Engineer: The target is a bacterial response regulatory domain-containing protein: MNMASVLIADDDSGFLVSLSIALRREGYEVWAAENSEEALNLLDAHSFDFMMIDIRLGPLLGVELAEWALLRKPQLPVIFMSAYPYGELEGRMRRVTPLPVLEKPFDVGQVNTVMTNPVESRH

The starting design is a 66-residue minibinder: MSVLERLKREYAGLEREKAELRRMIGRAGGAAAERYDHVLEMLRYLSGIIQRLERDEERRRRRRAA

The two are predicted to dock like this:
Amino acid sequence: MNMASVLIADDDSGFLVSLSIALRREGYEVWAAENSEEALNLLDAHSFDFMMIDIRLGPLLGVELAEWALLRKPQLPVIFMSAYPYGELEGRMRRVTPLPVLEKPFDVGQVNTVMTNPVESRH
Amino acid sequence: MSVLERLKREYAGLEREKAELRRMIGRAGGAAAERYDHVLEMLRYLSGIIQRLERDEERRRRRRAA
Repeated sequence: MNMASVLIADDDSGFLVSLSIALRREGYEVWAAENSEEALNLLDAHSFDFMMIDIRLGPLLGVELAEWALLRKPQLPVIFMSAYPYGELEGRMRRVTPLPVLEKPFDVGQVNTVMTNPVESRH
Repeated sequence: MSVLERLKREYAGLEREKAELRRMIGRAGGAAAERYDHVLEMLRYLSGIIQRLERDEERRRRRRAA
């Protein structure tokens, strides 16, 4: 069982519930936020081994939440989640994290793959 | 606490830290200078986000008043 802790941030509450259940079954300790206010509160209160952030999050944009988190904790892995094309955000997201974007719908096994095979060890 | 209120509090705290670090740089050496530069980076980033969030809130207030 992997007891790594994850903060997941997404304004789709049904998706958050489903993802939380799936990640907990894989052994993750899961903390969920429906908006950037909740995400910031959790970041202040807890330490996490990684974050999963939907690119459409408010009132901070998902990339803004990630950028601020990384200014405070530069080694924190961030995985973006998206149901939509990124458009102009792609460059900004790539500067935030080398980890692949998980396009919804995705299988929780893809999270395990990303976390056990970091991008710096791939070609 | 709202995101805007939280970020303003963090900004104020970093401004205080900046002032303290500025007084220490000649005495404390490189570690204080490195932290000072990082605090400046954080202040620049927060200023941009705070300004955007303030503009967004003002726009929402105007739309509701119309």

How does it sit?

Analyst: The binder's first helix sets Val3, Arg6 and Glu10 against a target surface that includes Leu40, Asp44 and Trp68. Its second helix, from His38 to Leu53, runs across the target's Leu71, Trp68, Glu64 and Pro59. All structures and binding effects here are computed rather than measured, so experiments might disagree.

Engineer: With that design as the baseline, what does L53E do?

Analyst: It is predicted to bind far worse. The binder's Leu53 rests against target Pro59, and with glutamate there is no reliable binding arrangement. A charge probably suits that nonpolar ring poorly.

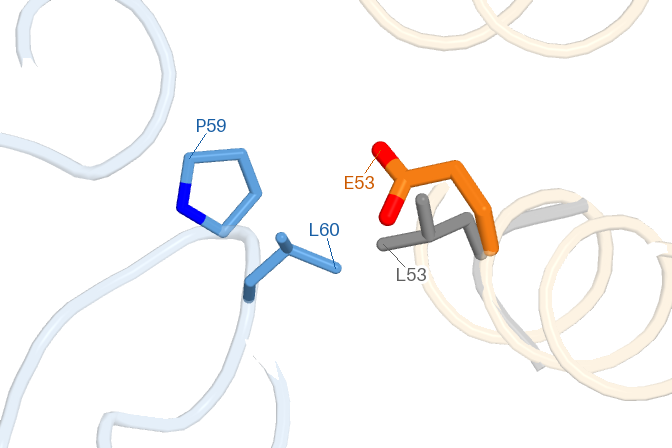
L53E is overlaid on the earlier pose near target Pro59 and Leu60, with the old side chain gray, the new one orange and target residues blue. Each close-up shows one of several predicted models, with close polar atoms joined by dashes; the text goes by what most predictions agree on, which may be fewer bonds.

Engineer: What about E10W?

Analyst: The calculation strongly disfavors it. The binder's Glu10 touches target Trp68 and forms a salt bridge with target Arg72, though it lies near the target's similarly charged Asp44. Tryptophan leaves the placement uncertain, perhaps because it is too bulky here.

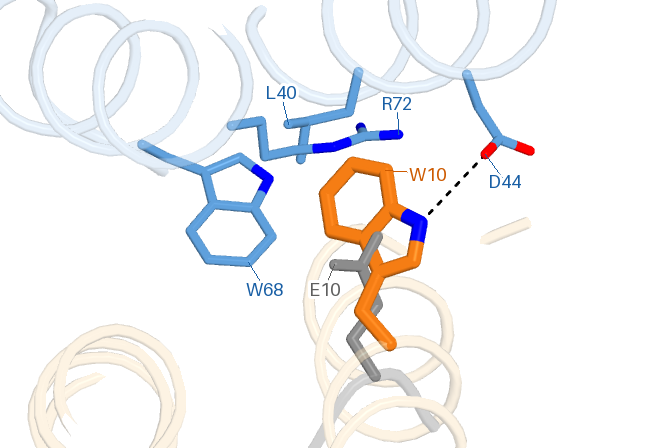
E10W is shown with target Leu40, Asp44, Trp68 and Arg72.

Engineer: And E10R+L14P+M42R?

Analyst: That variant comes out far behind in the prediction, with no dependable pose. All three original residues meet target Trp68, Leu14 only faintly. Proline may disrupt the first helix, and arginine replaces a greasy methionine, but the effects cannot be separated.

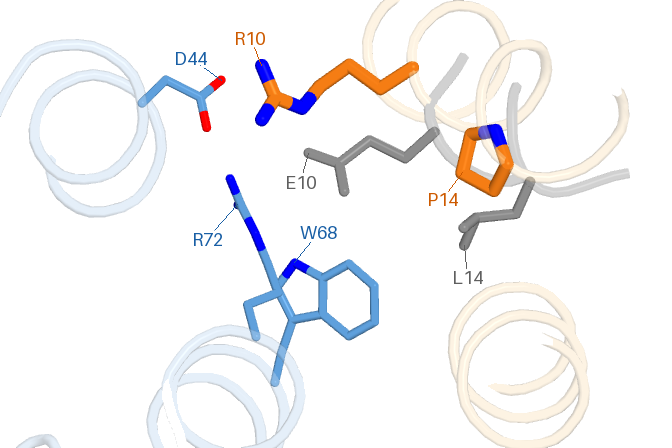
E10R and L14P are overlaid on the earlier pose near target Asp44, Trp68 and Arg72.

Engineer: How does E10R+M42R+L53S fare?

Analyst: It is predicted to bind much more weakly, and its position is unresolved. Replacing the nonpolar residues that cover target Trp68 and Pro59 could matter, as could putting a positive charge beside target Arg72.

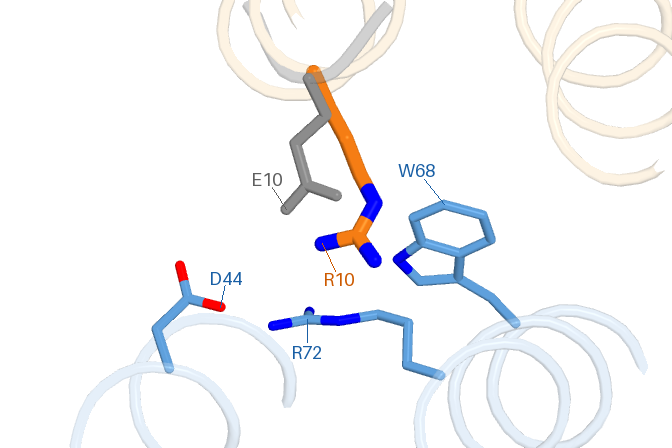
E10R is overlaid on the earlier pose beside target Asp44, Trp68 and Arg72.

Engineer: What happens with M24E?

Analyst: It is predicted to be tolerated, with essentially no change, so the baseline stays. Neither residue at this first-helix position steadily touches the target. Elsewhere, binder Arg6 loses its packing against target Asn41 at no apparent cost.

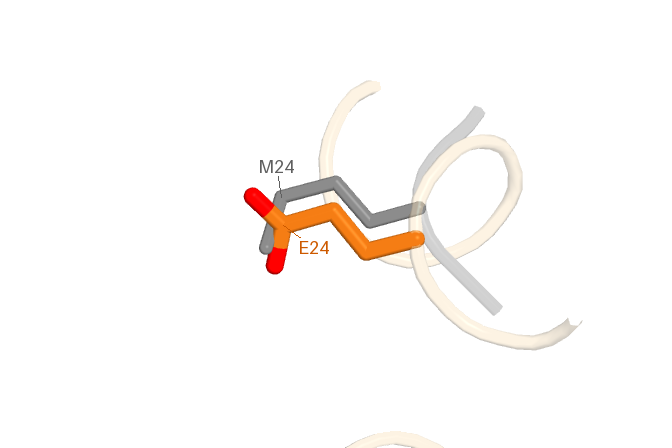
M24E is shown with no target residue close enough to draw.

Engineer: And H38Y+E41W+L53N?

Analyst: The combination is predicted to be very damaging. The binder's His38 and Glu41 lie against target Leu71, with His38 hydrogen-bonding to its backbone. Larger rings may crowd that spot, while asparagine offers target Pro59 a polar partner. With no convincing pose, the cause remains open.

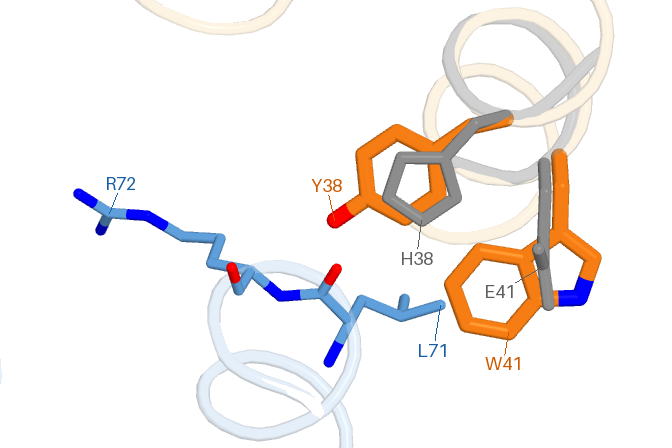
H38Y and E41W are overlaid on the earlier pose near target Leu71 and Arg72.

Engineer: What does Y45S do?

Analyst: It is predicted to bind worse. The binder's Tyr45 lies across target Glu67, Trp68 and Leu71, hydrogen-bonding to Glu67 and the Glu64 backbone. Serine only grazes Leu71, and binder Ile49 loses target Leu60. Extra packing by binder Arg52 against target Leu61 and Glu64 apparently cannot compensate.

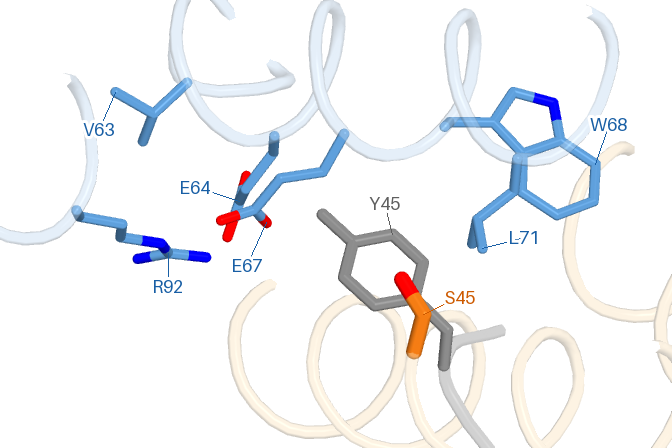
Y45S is shown with target residues including Glu64, Glu67, Trp68 and Leu71.

Engineer: What about E10D?

Analyst: It comes out ahead in the prediction and becomes the baseline. The shorter aspartate only brushes target Trp68 and gives up the salt bridge to target Arg72, but it also stands clear of target Asp44. Less repulsion between the acids may outweigh those losses.

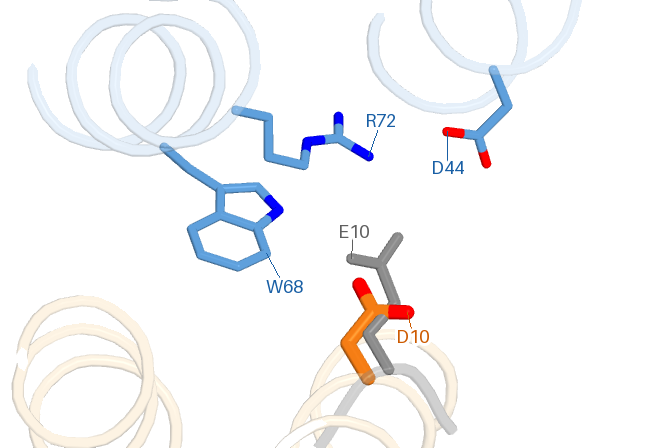
E10D is shown with target Asp44, Trp68 and Arg72.

Engineer: And I49V on that baseline?

Analyst: This variant is predicted to bind more tightly, so I49V is carried forward with E10D. On the binder's second helix, Ile49 touches target Leu60 and Glu64, whereas valine keeps only Glu64. A smaller side chain may fit more easily, but the contacts alone don't explain the gain.

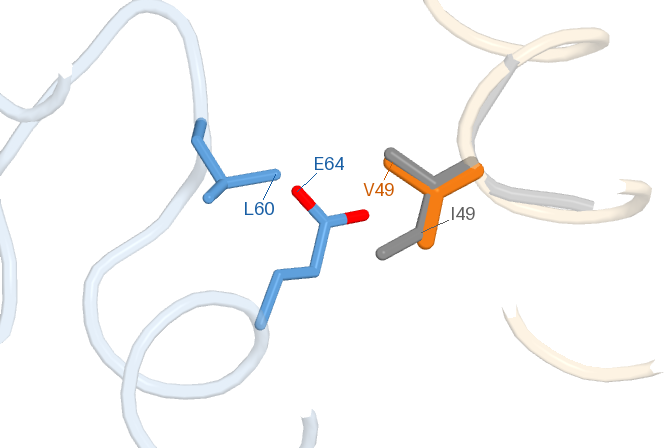
I49V is shown with target Leu60 and Glu64.

Engineer: How does D10F+Y45E+V49M fare?

Analyst: It is disfavored by the calculation, and the binder sits differently. Its Phe10 now meets target Glu67, Leu70 and Leu71, and its Met49 meets target Leu71 and Pro74 instead of Glu64. Binder Glu45 only skims target Trp68 and Leu71. Losing the tyrosine ring may contribute, though no edit is isolated.

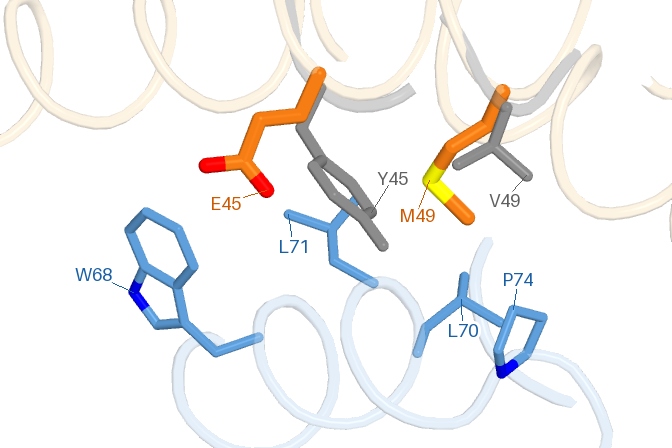
Y45E and V49M are shown near target Trp68, Leu70, Leu71 and Pro74, with the old binder overlaid on the new pose.

Engineer: What happens with Y45F?

Analyst: It is predicted to bind about equally well, and the baseline keeps tyrosine. Phenylalanine loses the hydrogen bonds but lies against target Glu64, Glu67, Trp68 and Leu71. Together with the serine result, this suggests that the ring matters more than the hydroxyl.

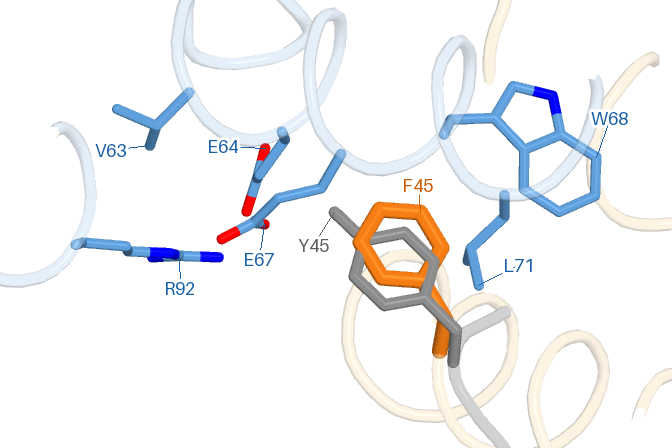
Y45F is shown with target residues including Glu64, Glu67, Trp68 and Leu71.

Engineer: And R6N?

Analyst: It is predicted to bind far more weakly. The binder's Arg6 leans on target Leu40, hydrogen-bonds to that residue's backbone and to target Asn41, and forms a salt bridge with target Asp44. Asparagine yields no trustworthy pose and may be too small to span these partners.

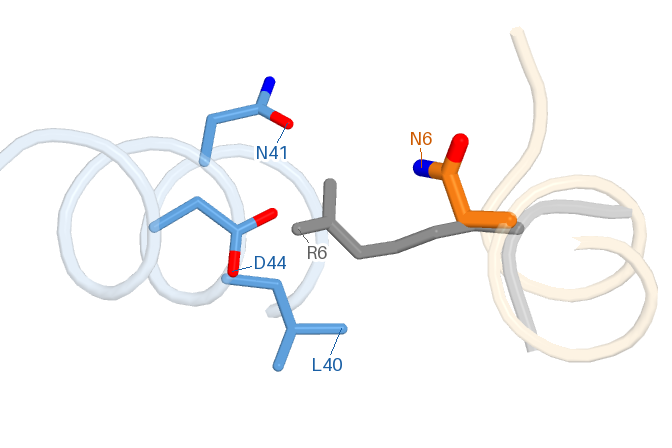
R6N is overlaid on the earlier pose near target Leu40, Asn41 and Asp44.

Engineer: What does V3T do?

Analyst: The prediction puts it far behind. The binder's Val3 nestles against target Glu37 and Pro59, while the threonine variant cannot be placed with confidence. The two side chains are similar in shape, so exchanging a methyl for a water-loving hydroxyl is the likely problem.

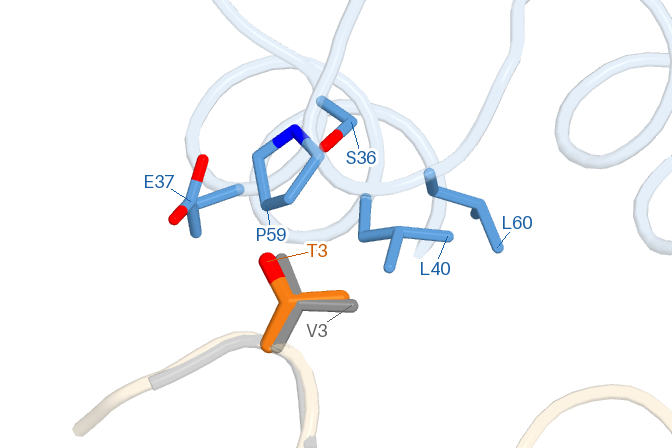
V3T is overlaid on the earlier pose near target Ser36, Glu37, Leu40, Pro59 and Leu60.

Engineer: What about R52M?

Analyst: It is predicted to be severely damaging. The binder's Arg52 hydrogen-bonds to the backbone of target Pro59 and pairs with the negative charge of target Glu64. Methionine can replace neither interaction, which may explain why no clear pose emerges.

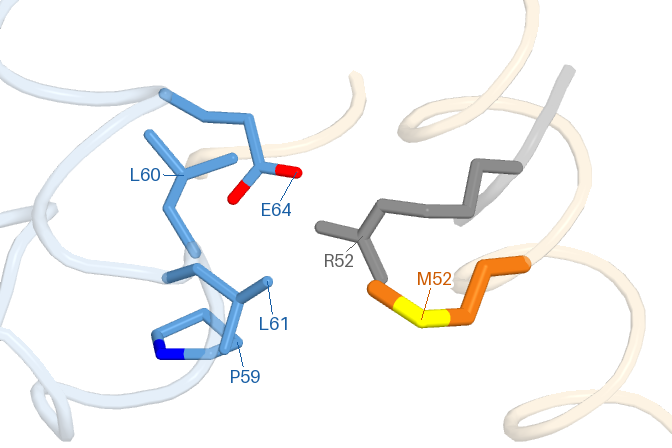
R52M is shown with target Pro59, Leu60, Leu61 and Glu64.

Engineer: And G26P?

Analyst: It comes out about level in the prediction and is not kept. Neither residue has a lasting target contact. Proline often disturbs helices, but this spot late in the binder's first helix may be too remote from the interface to matter.

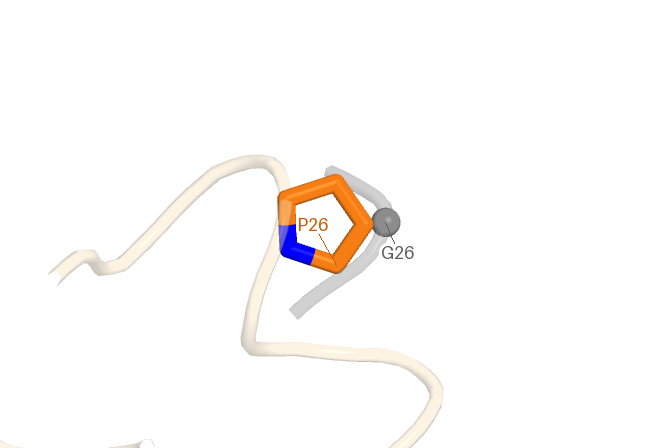
G26P is shown with no target residue near enough to draw.

Engineer: How does L14A+E41P+R52Y fare?

Analyst: It is heavily disfavored by the calculation, with no settled placement. The original residues provide a faint touch on target Trp68, packing against target Leu71 and the salt bridge to target Glu64, respectively. Losing that bridge or putting proline inside the second helix could each hurt.

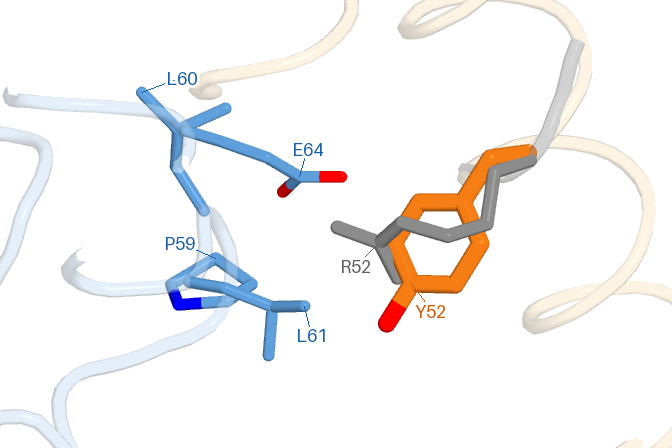
R52Y is overlaid on the earlier pose near target Pro59, Leu60, Leu61 and Glu64.

Engineer: What happens with S2P+E5R+R6H?

Analyst: This variant is predicted to bind better and becomes the baseline. Binder Pro2 rests on target Glu37, where serine had no steady contact, while position 5 stays uninvolved. Binder His6 gives up arginine's salt bridge and backbone bond, but hydrogen-bonds to target Glu37, Asn41 and Asp44 and lies against Leu40 and Asn41. The binder's Met1 and Leu7 also gain contacts with target Pro59 and Leu40, respectively, although its Asp10 now approaches target Asp44. No single edit can take the credit.

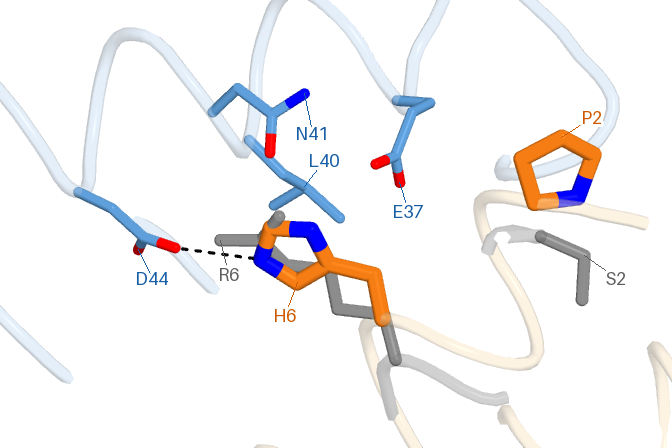
R6H and S2P are shown with target Glu37, Leu40, Asn41 and Asp44.

Engineer: And L7P?

Analyst: It is predicted to bind much worse, so the baseline stays. Binder Leu7 sits against target Leu40, and proline leaves the pose in doubt. It probably both removes that packing and distorts the first helix, since it cannot donate a backbone hydrogen bond.

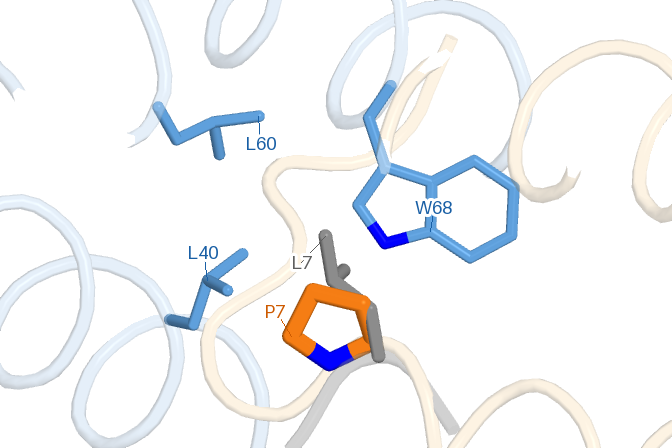
L7P is overlaid on the earlier pose near target Leu40, Leu60 and Trp68.

Engineer: Which design is best overall?

Analyst: The one carrying S2P+E5R+R6H+E10D+I49V, which is predicted to bind far better than the start and has a confidently modelled interface. Its sequence is: MPVLRHLKRDYAGLEREKAELRRMIGRAGGAAAERYDHVLEMLRYLSGVIQRLERDEERRRRRRAA

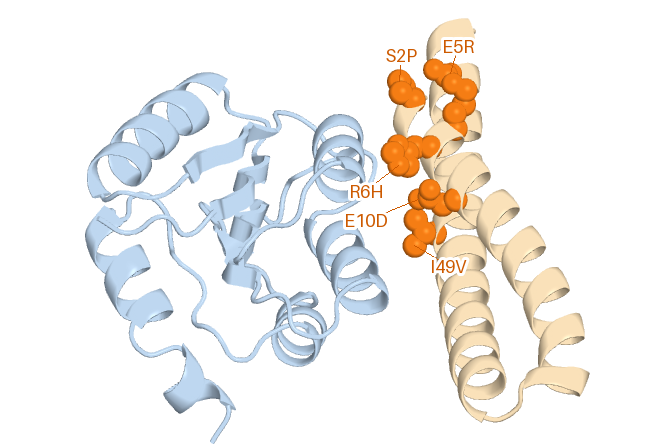
The whole final complex is shown with the target pale blue, the binder pale orange and side chains that differ from the start as orange spheres.

Engineer: What does this target want from a binder?

Analyst: On the binder's first helix, the predictions favor nonpolar Val3 and Leu7 against target Pro59 and Leu40, and a residue at position 6 that reaches target Asn41 and Asp44. Arginine serves there, as does histidine alongside Pro2 and Arg5. At position 10, short aspartate is preferred.

On the second helix, they favor an aromatic ring at 45, compact valine at 49, arginine at 52 for target Glu64, and leucine at 53 for target Pro59. The best design also keeps Met42 and Leu46 against target Trp68, and His38 and Glu41 against target Leu71, though none is varied alone.

The predictions argue against polar replacements at binder positions 3 and 53, asparagine at 6, bulk at 10, losing the ring at 45 or the charge at 52, and proline inside the helical stretches that meet the target.